# A minibinder against Streptomyces immunity protein Imm1

The target was the immunity protein Imm1 from Streptomyces.

Target sequence: MFEIRVICDPADADRVTAALTTAFAIGDARRYPTRDGKRTRLYLAADHHPAPKDWPTPEQAYASAPSINSEIGWTACTLATAECFTELDREFYLRKAALLDRIALLDEPAGTDGDATDTAFAAAVYLLDIDQPGVICDPRAYVRQQYARLHDQ

Starting binder: DIDEELIKFKFKGLFFISDFLDIMRKRDDDVTKELKEVLKEISEVFNNDDLSDEELIEKARKFYKKIKKLMRKFRELNQ

Here is the predicted structure of the unmutated complex.
């Protein structure tokens, strides 16, 4: 959560607010004139957009997934058979990110540490960097959405 | 507590994947061959449904030791 502060012409205030609301989830918004009355101060409580509500829950995304053990085996085998000096395909990174997300979801209720969560987040961000979608959202929710689409095909 | 330990070893097995990718992008030598052999063994162990959780943990500890030794060797070669 963060605060955005803007000073702009009053005529621009609505357009600036609309643009920021597209980029971020905007909570409380407050407007005050400047001391000389010529401009407007905007104070916007902001956060990143939540995942769209129609995206799958973890339970929905992984309902038909192979076992975690089987996916560890696949990941290791795929890397072992890959040629040196090459990059693996998108499917590898999607399945790796999904696998790490599943492991992190198992660890998080116990609250032992953040290593699993951080690793799942980093893998999810890597997939976002590959895909470069136009949506600013929770990276792990994006992995779940993409993984669910993989199994629908 | 065995379930928690097993989860932690699954994590540790995957923590090195980015390091493996980076090594394989840059090298094709005895270190990468040894890493691939360890990865094949990991694949066989995790695909073996007959292993008990205790057996899986014991094998995972051995993989962790092998990987740490190889990663230390790799870092020394890059100095």
């Amino acid at each position: 959560m963060f605060e955005i502060r803007v000073i702009c012409d009053p005529a621009d205030a609505d357009r600036v607010t609309a643009a920021l609301t597209t980029a971020f989830a905007i909570g409380d918004a407050r407007r005050y004139p400047t001391r000389d009355g010529k401009r407007t101060r905007l104070y916007l409580a902001a956060d990143h957009h939540p995942a769209p509500k129609d995206w799958p829950t973890p339970e929905q995304a992984y309902a038909s997934a192979p076992s975690i053990n089987s996916e560890i085996g696949w990941t290791a085998c795929t890397l072992a058979t890959a040629e040196c000096f090459t990059e693996l395909d998108r499917e590898f990174y999607l399945r790796k990110a999904a696998l790490l997300d599943r492991i992190a979801l198992l660890d998080e209720p116990a609250g032992t540490d953040g290593d699993a969560t951080d690793t799942a987040f980093a893998a999810a961000v890597y997939l976002l960097d590959i895909d470069q979608p136009g949506v600013i959202c929770d990276p792990r929710a994006y992995v779940r959405q993409q993984y669910a689409r993989l199994h629908d095909q | 507590d065995i379930d928690e330990e097993l989860i932690k070893f699954k994590f540790k097995g995957l923590f090195f994947i980015s390091d493996f990718l980076d090594i394989m992008r840059k090298r094709d030598d005895d270190v990468t061959k040894e890493l691939k052999e360890v990865l094949k063994e990991i694949s066989e162990v995790f695909n073996n449904d007959d292993l008990s959780d205790e057996e899986l943990i014991e094998k995972a500890r051995k993989f962790y030791k092998k990987i740490k030794k190889l990663m230390r060797k790799f870092r020394e070669l890059n100095q």

All structures and outcomes here were computed by a predictive model, and none was measured in an experiment.

## The second helix against target Gly73 and Ala76

The first candidate was R27M+S43H+L56I. Binder Ser43 had nestled against target Gly73, Ala76 and Cys77, hydrogen-bonding to the Gly73 backbone, while binder Arg27 and Leu56 only grazed the target. After these substitutions, the binder was predicted to hold on far more loosely than the starting design, which remained the incumbent. No reliable pose emerged. A histidine ring may be too large for so close an approach between helices.

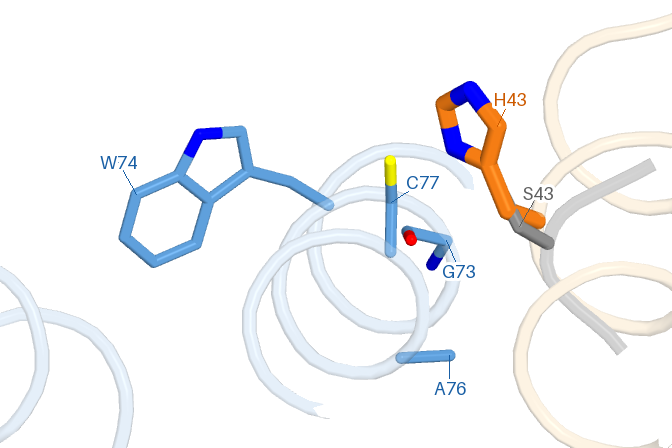
S43H beside target Gly73, Ala76 and Cys77, with the old side chain gray, the new one orange and target residues blue. In every panel, a dashed line is a polar contact in that particular model; the text follows the consensus of the predictions, so the two can differ.

## The patch around target Leu79 and Lys96

In L21E+E41Q, binder Leu21 had rested on target Leu79, Leu88 and Phe92, and binder Glu41 had no lasting contact. With this pair included, the binder was predicted to outbind the incumbent, and it took over. Glu21 still lay against target Leu79 and Phe92 and added a salt bridge to Lys96, while Gln41 stayed clear. Glutamate plausibly suited the site by offering both a short hydrocarbon stem and a charged tip.

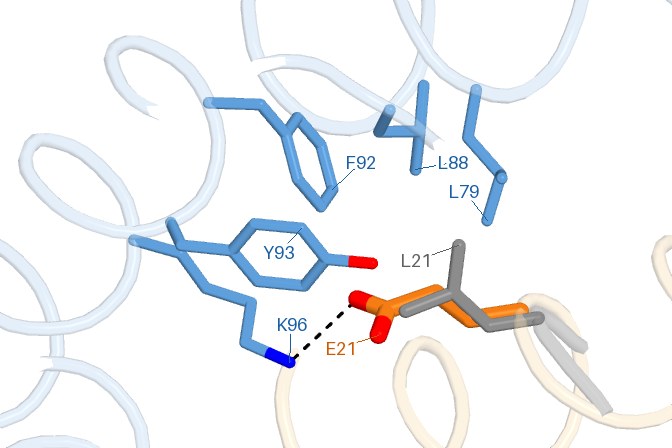
L21E among target Leu79, Leu88, Phe92 and Lys96.

Next came I17V+M24K+F46Y. Binder Ile17 had touched target Thr75 and Leu79; binder Met24 had covered target Leu79, Ala82 and Cys84; and binder Phe46 had lain on target Asn69 and Ile72. With these substitutions, predicted affinity fell steeply. Val17 lost target Thr75, Lys24 gave up target Cys84 despite gaining hydrogen bonds to the backbone, and Tyr46 kept the same partners. The new bonds may not have repaid the cost of placing a charge in a nonpolar patch.

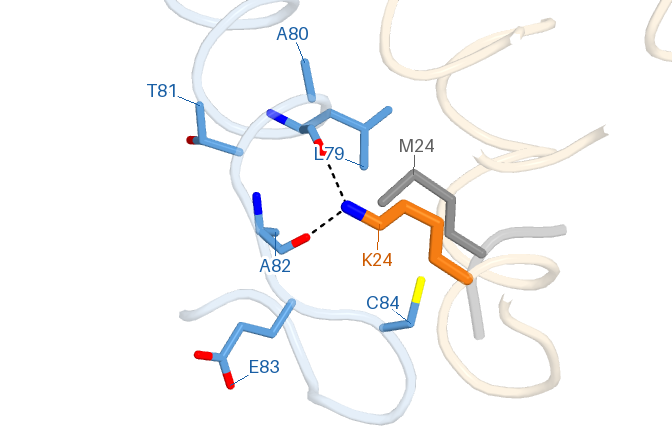
M24K near target Leu79, Ala82 and Cys84.

F15Y+E21I+K40R replaced binder Glu21, the partner of target Lys96, along with Phe15, which skimmed target Thr119, and Lys40, which leaned on target Ala80. This candidate roughly matched the incumbent in predicted binding and was not kept. Ile21 traded the salt bridge for renewed contact with target Leu88, while Tyr15 and Arg40 made only glancing contact. Position 21 apparently could be served by either nonpolar packing or charge pairing.

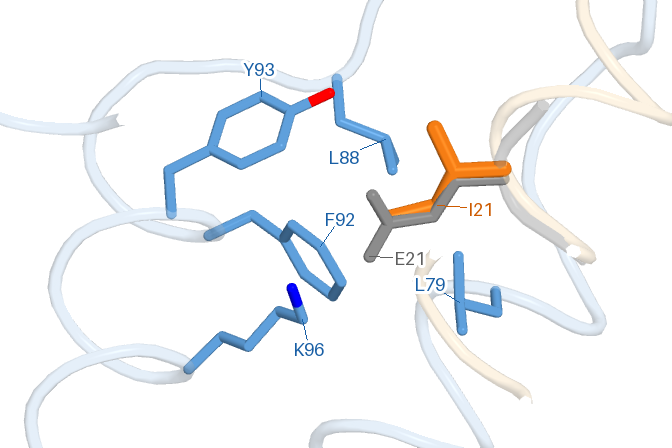
E21I among target Leu79, Leu88, Phe92 and Lys96.

## The first helix and its neighbors near target Ile72

E4R+I7E+K10E altered the start of the binder. Its Glu4 had brushed target Ala110, its Ile7 had sat on target Leu106, and its Lys10 had touched target Ile72 and hydrogen-bonded to Asn69. The variant was predicted to bind far less tightly than the incumbent. Arg4 remained peripheral, Glu7 landed near target Asp107, and Glu10 lost the hydrogen bond. Repulsion between like charges probably compounded the lost contacts.

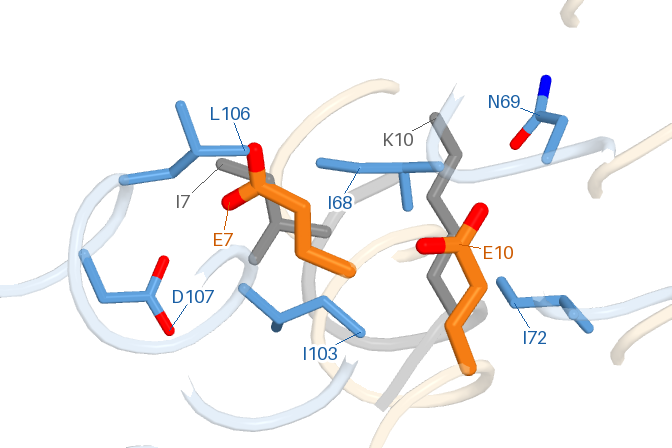
I7E and K10E near target Asn69, Ile72, Leu106 and Asp107.

R27H+L56G involved binder residues on the fringe: Arg27 by target Cys84 and Phe85, and Leu56 by target Asn69. Swapped into the incumbent, the pair impaired predicted binding. His27 stayed marginal and Gly56 made no stable contact, so the interface explained little. Glycine, a poor helix former, may have loosened the binder's third helix.

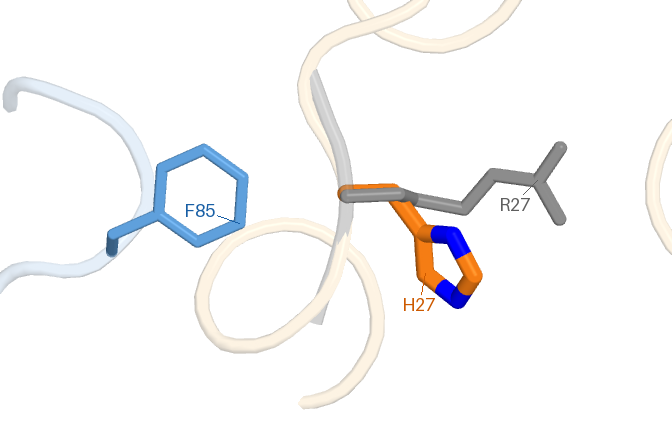
R27H beside target Phe85.

In F11W+L14P+E21Q, binder Phe11 had covered target Asp115, Ala116 and Thr119; binder Leu14 had sat among target Ile72, Thr75, Leu99 and Leu100; and binder Glu21 had paired with target Lys96. After these substitutions, the modelled hold was far looser than the incumbent's. Pro14 lost its contacts, Trp11 let go of target Thr119, and Gln21 touched target Tyr93 without a salt bridge. Proline was the likeliest culprit, since it cannot donate the backbone hydrogen bond a helix needs.

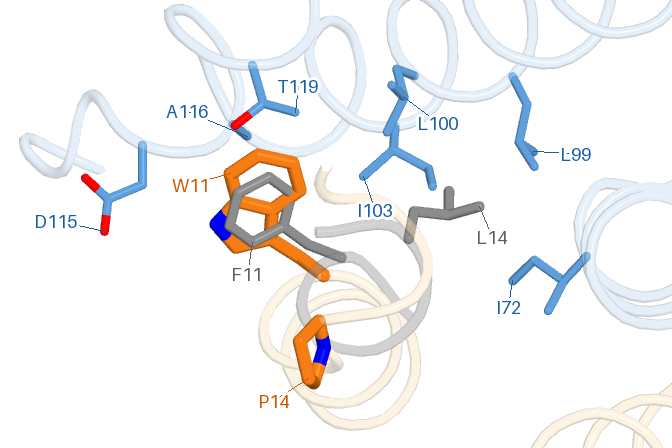
F11W and L14P facing target Ile72, Leu99, Leu100, Asp115 and Ala116.

K10Q+L14M+F63L changed the same binder Leu14, together with Lys10, on target Asn69 and Ile72, and Phe63, away from the interface. Carrying these, the binder was expected to outbind the incumbent, and it became the new one. Gln10 kept the old contacts and also reached target Ile68 and Ile103. Met14 retained target Ile72, Leu99 and Leu100, while Leu63 stayed away. A neutral amide may have suited these nonpolar surroundings better than lysine, though no substitution was tested alone.

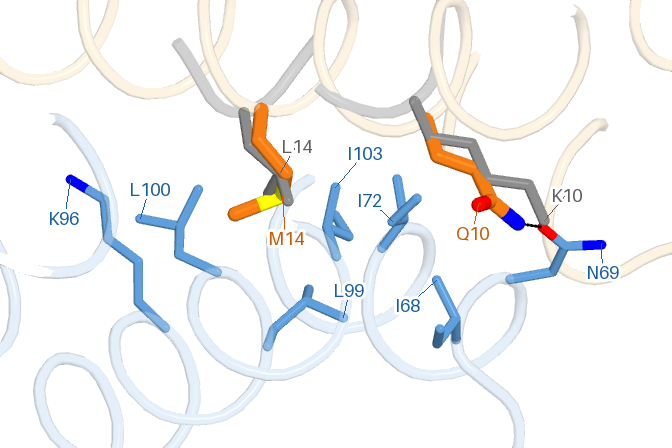
K10Q and L14M among target Ile68, Asn69, Ile72, Leu99, Leu100 and Ile103.

In F46M+N47R, binder Phe46 had rested on target Asn69 and Ile72, with binder Asn47 hovering near target Gly73 and its neighbors. With this pair, predicted affinity fell, and the incumbent stayed. Met46 kept the same partners and Arg47 settled on target Gly73, so no lost contact accounted for the decline. Perhaps a flexible chain covered this surface less well than a flat ring.

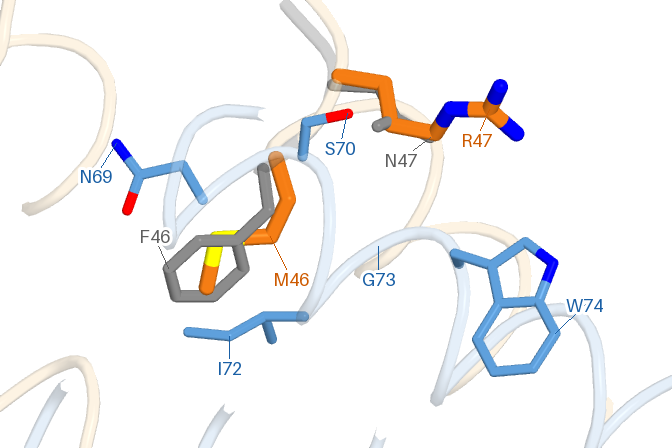
F46M and N47R near target Asn69, Ile72 and Gly73.

L6E+R25H+F46Y again replaced binder Phe46, along with Leu6, which grazed target Asn69, and Arg25, which hydrogen-bonded to target Tyr93. This candidate underperformed the incumbent in the prediction. Tyr46 added contact with target Gly73, but Glu6 made none that lasted, and the shorter His25 lost the hydrogen bond. Binder Glu21 also lost its bond to target Tyr93, so weaker polar anchoring there may have contributed.

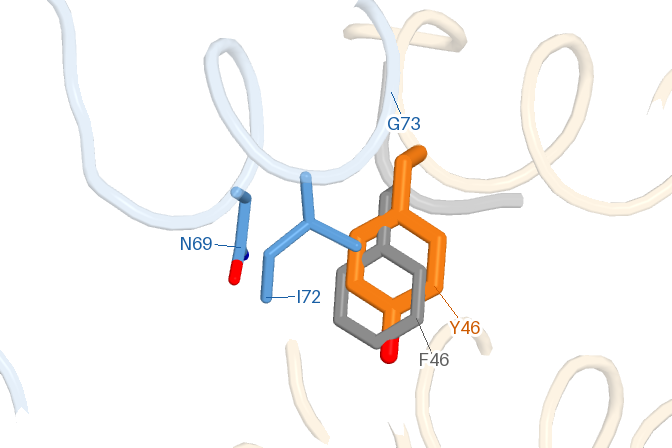
F46Y against target Asn69, Ile72 and Gly73.

Q10L+F20A+L39G replaced binder Gln10, hydrogen-bonded to target Asn69 among the isoleucines; Phe20, on target Leu79; and Leu39, on target Leu79 and Ala80. The variant was predicted to bind much less tightly than the incumbent. Leu10 kept only target Ile72, Ala20 lost contact, and Gly39 scarcely reached the target. Stripping large side chains from around target Leu79 probably left it poorly covered, and may have weakened the binder's own fold.

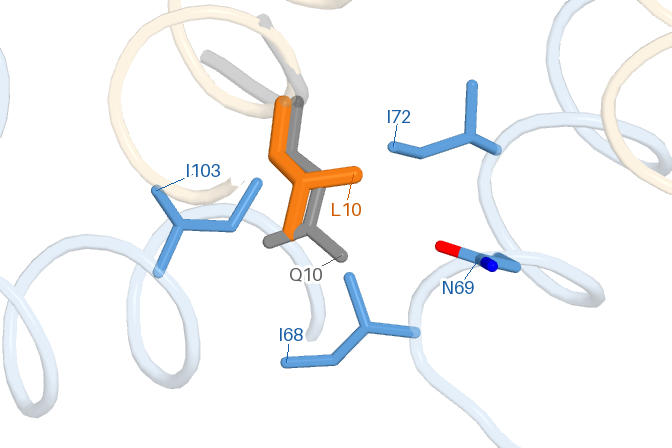
Q10L near target Ile68, Asn69, Ile72 and Ile103.

## The surface from target Ile103 to Thr119

Q10D+F11M+D28G changed binder Gln10 again, plus Phe11, then spanning target Leu100, Ile103, Asp115, Ala116 and Thr119, and Asp28, on target Cys84 and Phe85. Introduced into the incumbent, these substitutions severely impaired predicted binding. Asp10 kept only target Ile72, Met11 only target Ile103 and Ala116, and Gly28 was left with faint contact. Every site lost coverage, so the cost may have been shared.

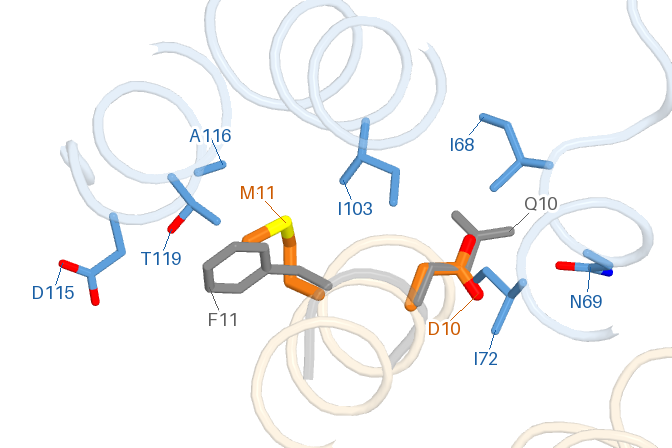
Q10D and F11M near target Asn69, Ile72, Ile103, Ala116 and Thr119.

Q10N+F11K+E21Y replaced the same binder Gln10 and Phe11, and also Glu21, then bonded to target Tyr93 and Lys96. After these substitutions, the computed hold was far looser than the incumbent's. Asn10 preserved the hydrogen bond to target Asn69, and Tyr21 kept target Tyr93 but lost Lys96. Lys11 formed salt bridges to target Asp107 and Asp113 while covering less of the nonpolar surface. Salt bridges apparently could not make up for what the three substitutions removed.

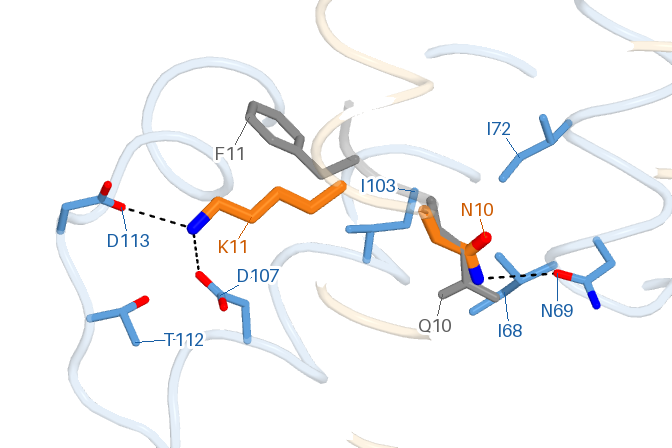
Q10N and F11K near target Asn69, Ile103, Asp107 and Asp113.

In F9I+F15K+L39I, neither binder Phe9 nor Phe15 had held a stable contact, while binder Leu39 had touched target Leu79 and Ala80. With these included, the binder was predicted to outbind the incumbent, and it was carried forward. Lys15 formed a salt bridge with target Asp115, Ile39 shifted onto target Ala76, and Ile9 stayed out of contact. Unlike Lys11, this lysine added a charge pair without displacing a well-seated ring, which may explain part of the gain.

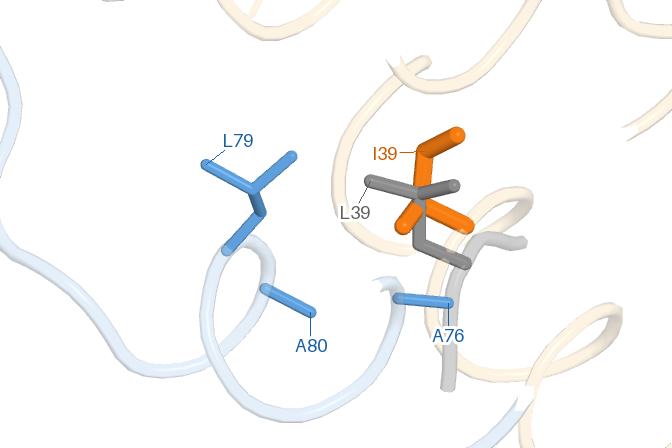
L39I beside target Ala76, Leu79 and Ala80.

F11L+K36I+F46N replaced binder Phe11, on target Ile103, Asp115, Ala116 and Thr119; Lys36, on target Ala80 and hydrogen-bonded to the Ala82 backbone; and Phe46, on target Asn69 and Ile72. With these substitutions, predicted affinity dropped. Leu11 lost target Ile103, Ile36 could not make the hydrogen bond, and Asn46 kept its partners with a smaller, polar side chain. Any of these might have carried a cost.

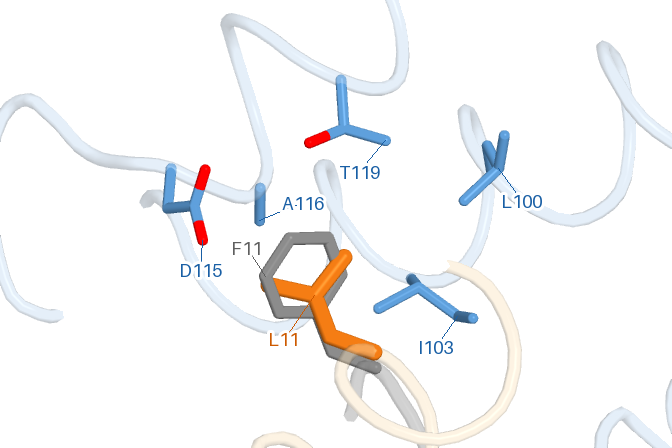
F11L near target Ile103, Asp115, Ala116 and Thr119.

F11L+K40L+A60F combined the same substitution of binder Phe11 with changes to Lys40, on target Ala80, and Ala60, outside the interface. This candidate was predicted to bind about as well as the incumbent, which stayed. Leu11 again held target Asp115, Ala116 and Thr119, Leu40 kept target Ala80, and Phe60 made no steady contact. Leucine thus seemed acceptable at position 11, pointing to K36I or F46N as the source of the previous decline.

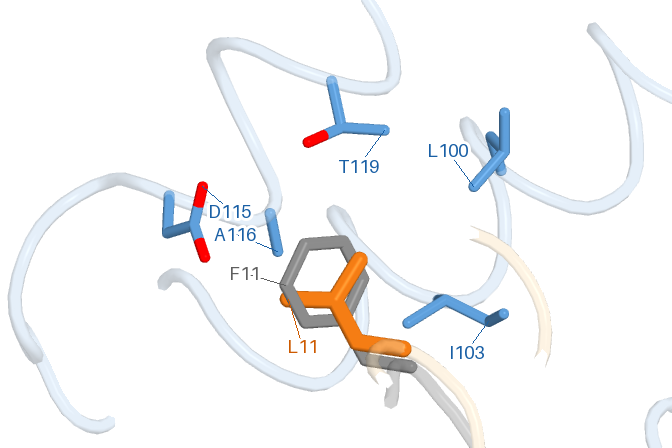
F11L facing target Leu100, Ile103, Asp115, Ala116 and Thr119.

## The binder's loop and second helix

In R27K+D28F+F46A, binder Asp28 had lain against target Cys84 and Phe85, with binder Arg27 just beside them, and binder Phe46 had covered target Asn69 and Ile72. The variant was predicted to bind far less tightly than the incumbent. No trustworthy pose was obtained, so its contacts could not be read. Crowding the loop while removing the ring from position 46 may have disturbed both ends of the interface.

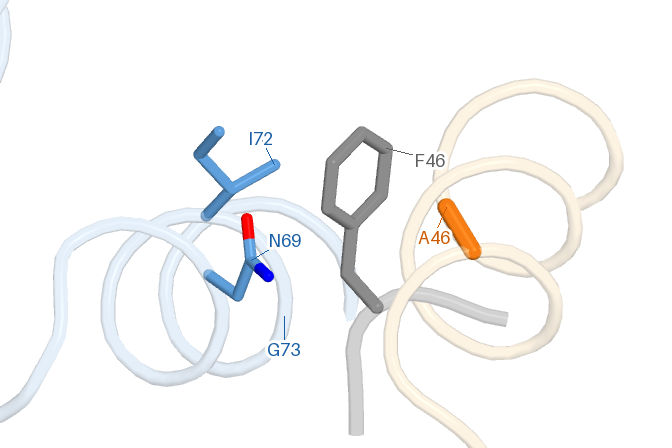
F46A near target Asn69, Ile72 and Gly73, with the variant laid onto the earlier design's pose.

L6A+S18A+I39H replaced binder Leu6, at the edge of target Asn69; Ser18, hydrogen-bonded to target Lys96; and Ile39, on target Ala76. Swapped into the incumbent, they left predicted binding essentially unchanged and were not adopted. Neither alanine held a contact, and His39 only skimmed target Ala76 and Ala80. The serine's hydrogen bond and close packing at position 39 therefore appeared dispensable.

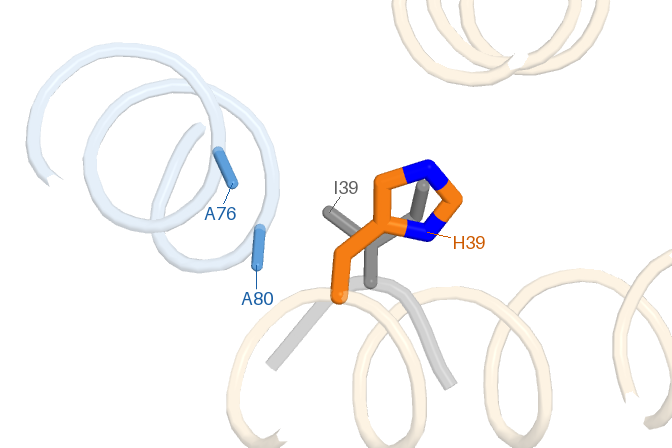
I39H beside target Ala76 and Ala80.

## The whole interface

The best design carried F9I+K10Q+L14M+F15K+L21E+L39I+E41Q+F63L. It had a confidently modelled interface and was predicted to bind far better than the starting design.

Final binder: DIDEELIKIQFKGMKFISDFEDIMRKRDDDVTKELKEVIKQISEVFNNDDLSDEELIEKARKLYKKIKKLMRKFRELNQ

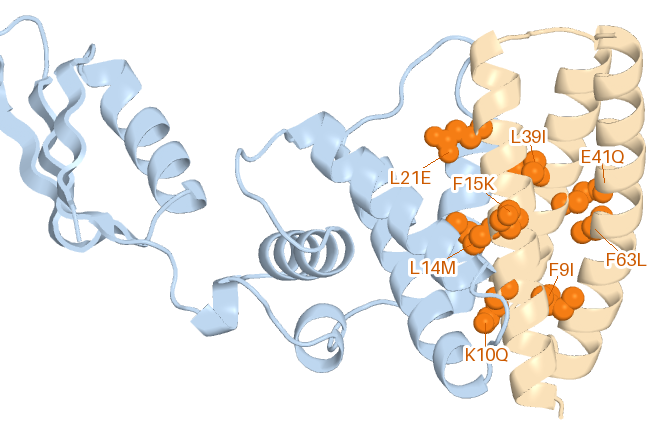
The final complex, with the target pale blue, the binder pale orange and side chains that differ from the start as orange spheres.

Because substitutions always came in groups, preferences at single positions remain inferences. The predictions favored a largely nonpolar face on the binder's first helix: isoleucine at 7 against target Leu106, phenylalanine or leucine at 11 over target Ala116 and Thr119, methionine or leucine at 14 against target Leu99 and Leu100, and Phe20 and Met24 around target Leu79. On the second helix they favored a small serine at 43 against target Gly73, and phenylalanine at 46 over target Ile72; every candidate that replaced this ring lost predicted affinity.

Polar groups were favored where they complemented that packing: binder Gln10 with target Asn69, binder Lys15 with target Asp115, binder Arg25 with target Tyr93, and binder Lys36 with the backbone of target Ala82. Binder position 21 accepted either glutamate, paired with target Lys96, or a branched hydrophobic residue, and positions 18, 39 and 40 allowed some variation.

The predictions argued against proline or glycine within the binder's helices, acidic residues at its positions 7 and 10, bulk at 43, replacing Asp28 in its loop, and giving up nonpolar coverage at 11 or 24 for new polar bonds.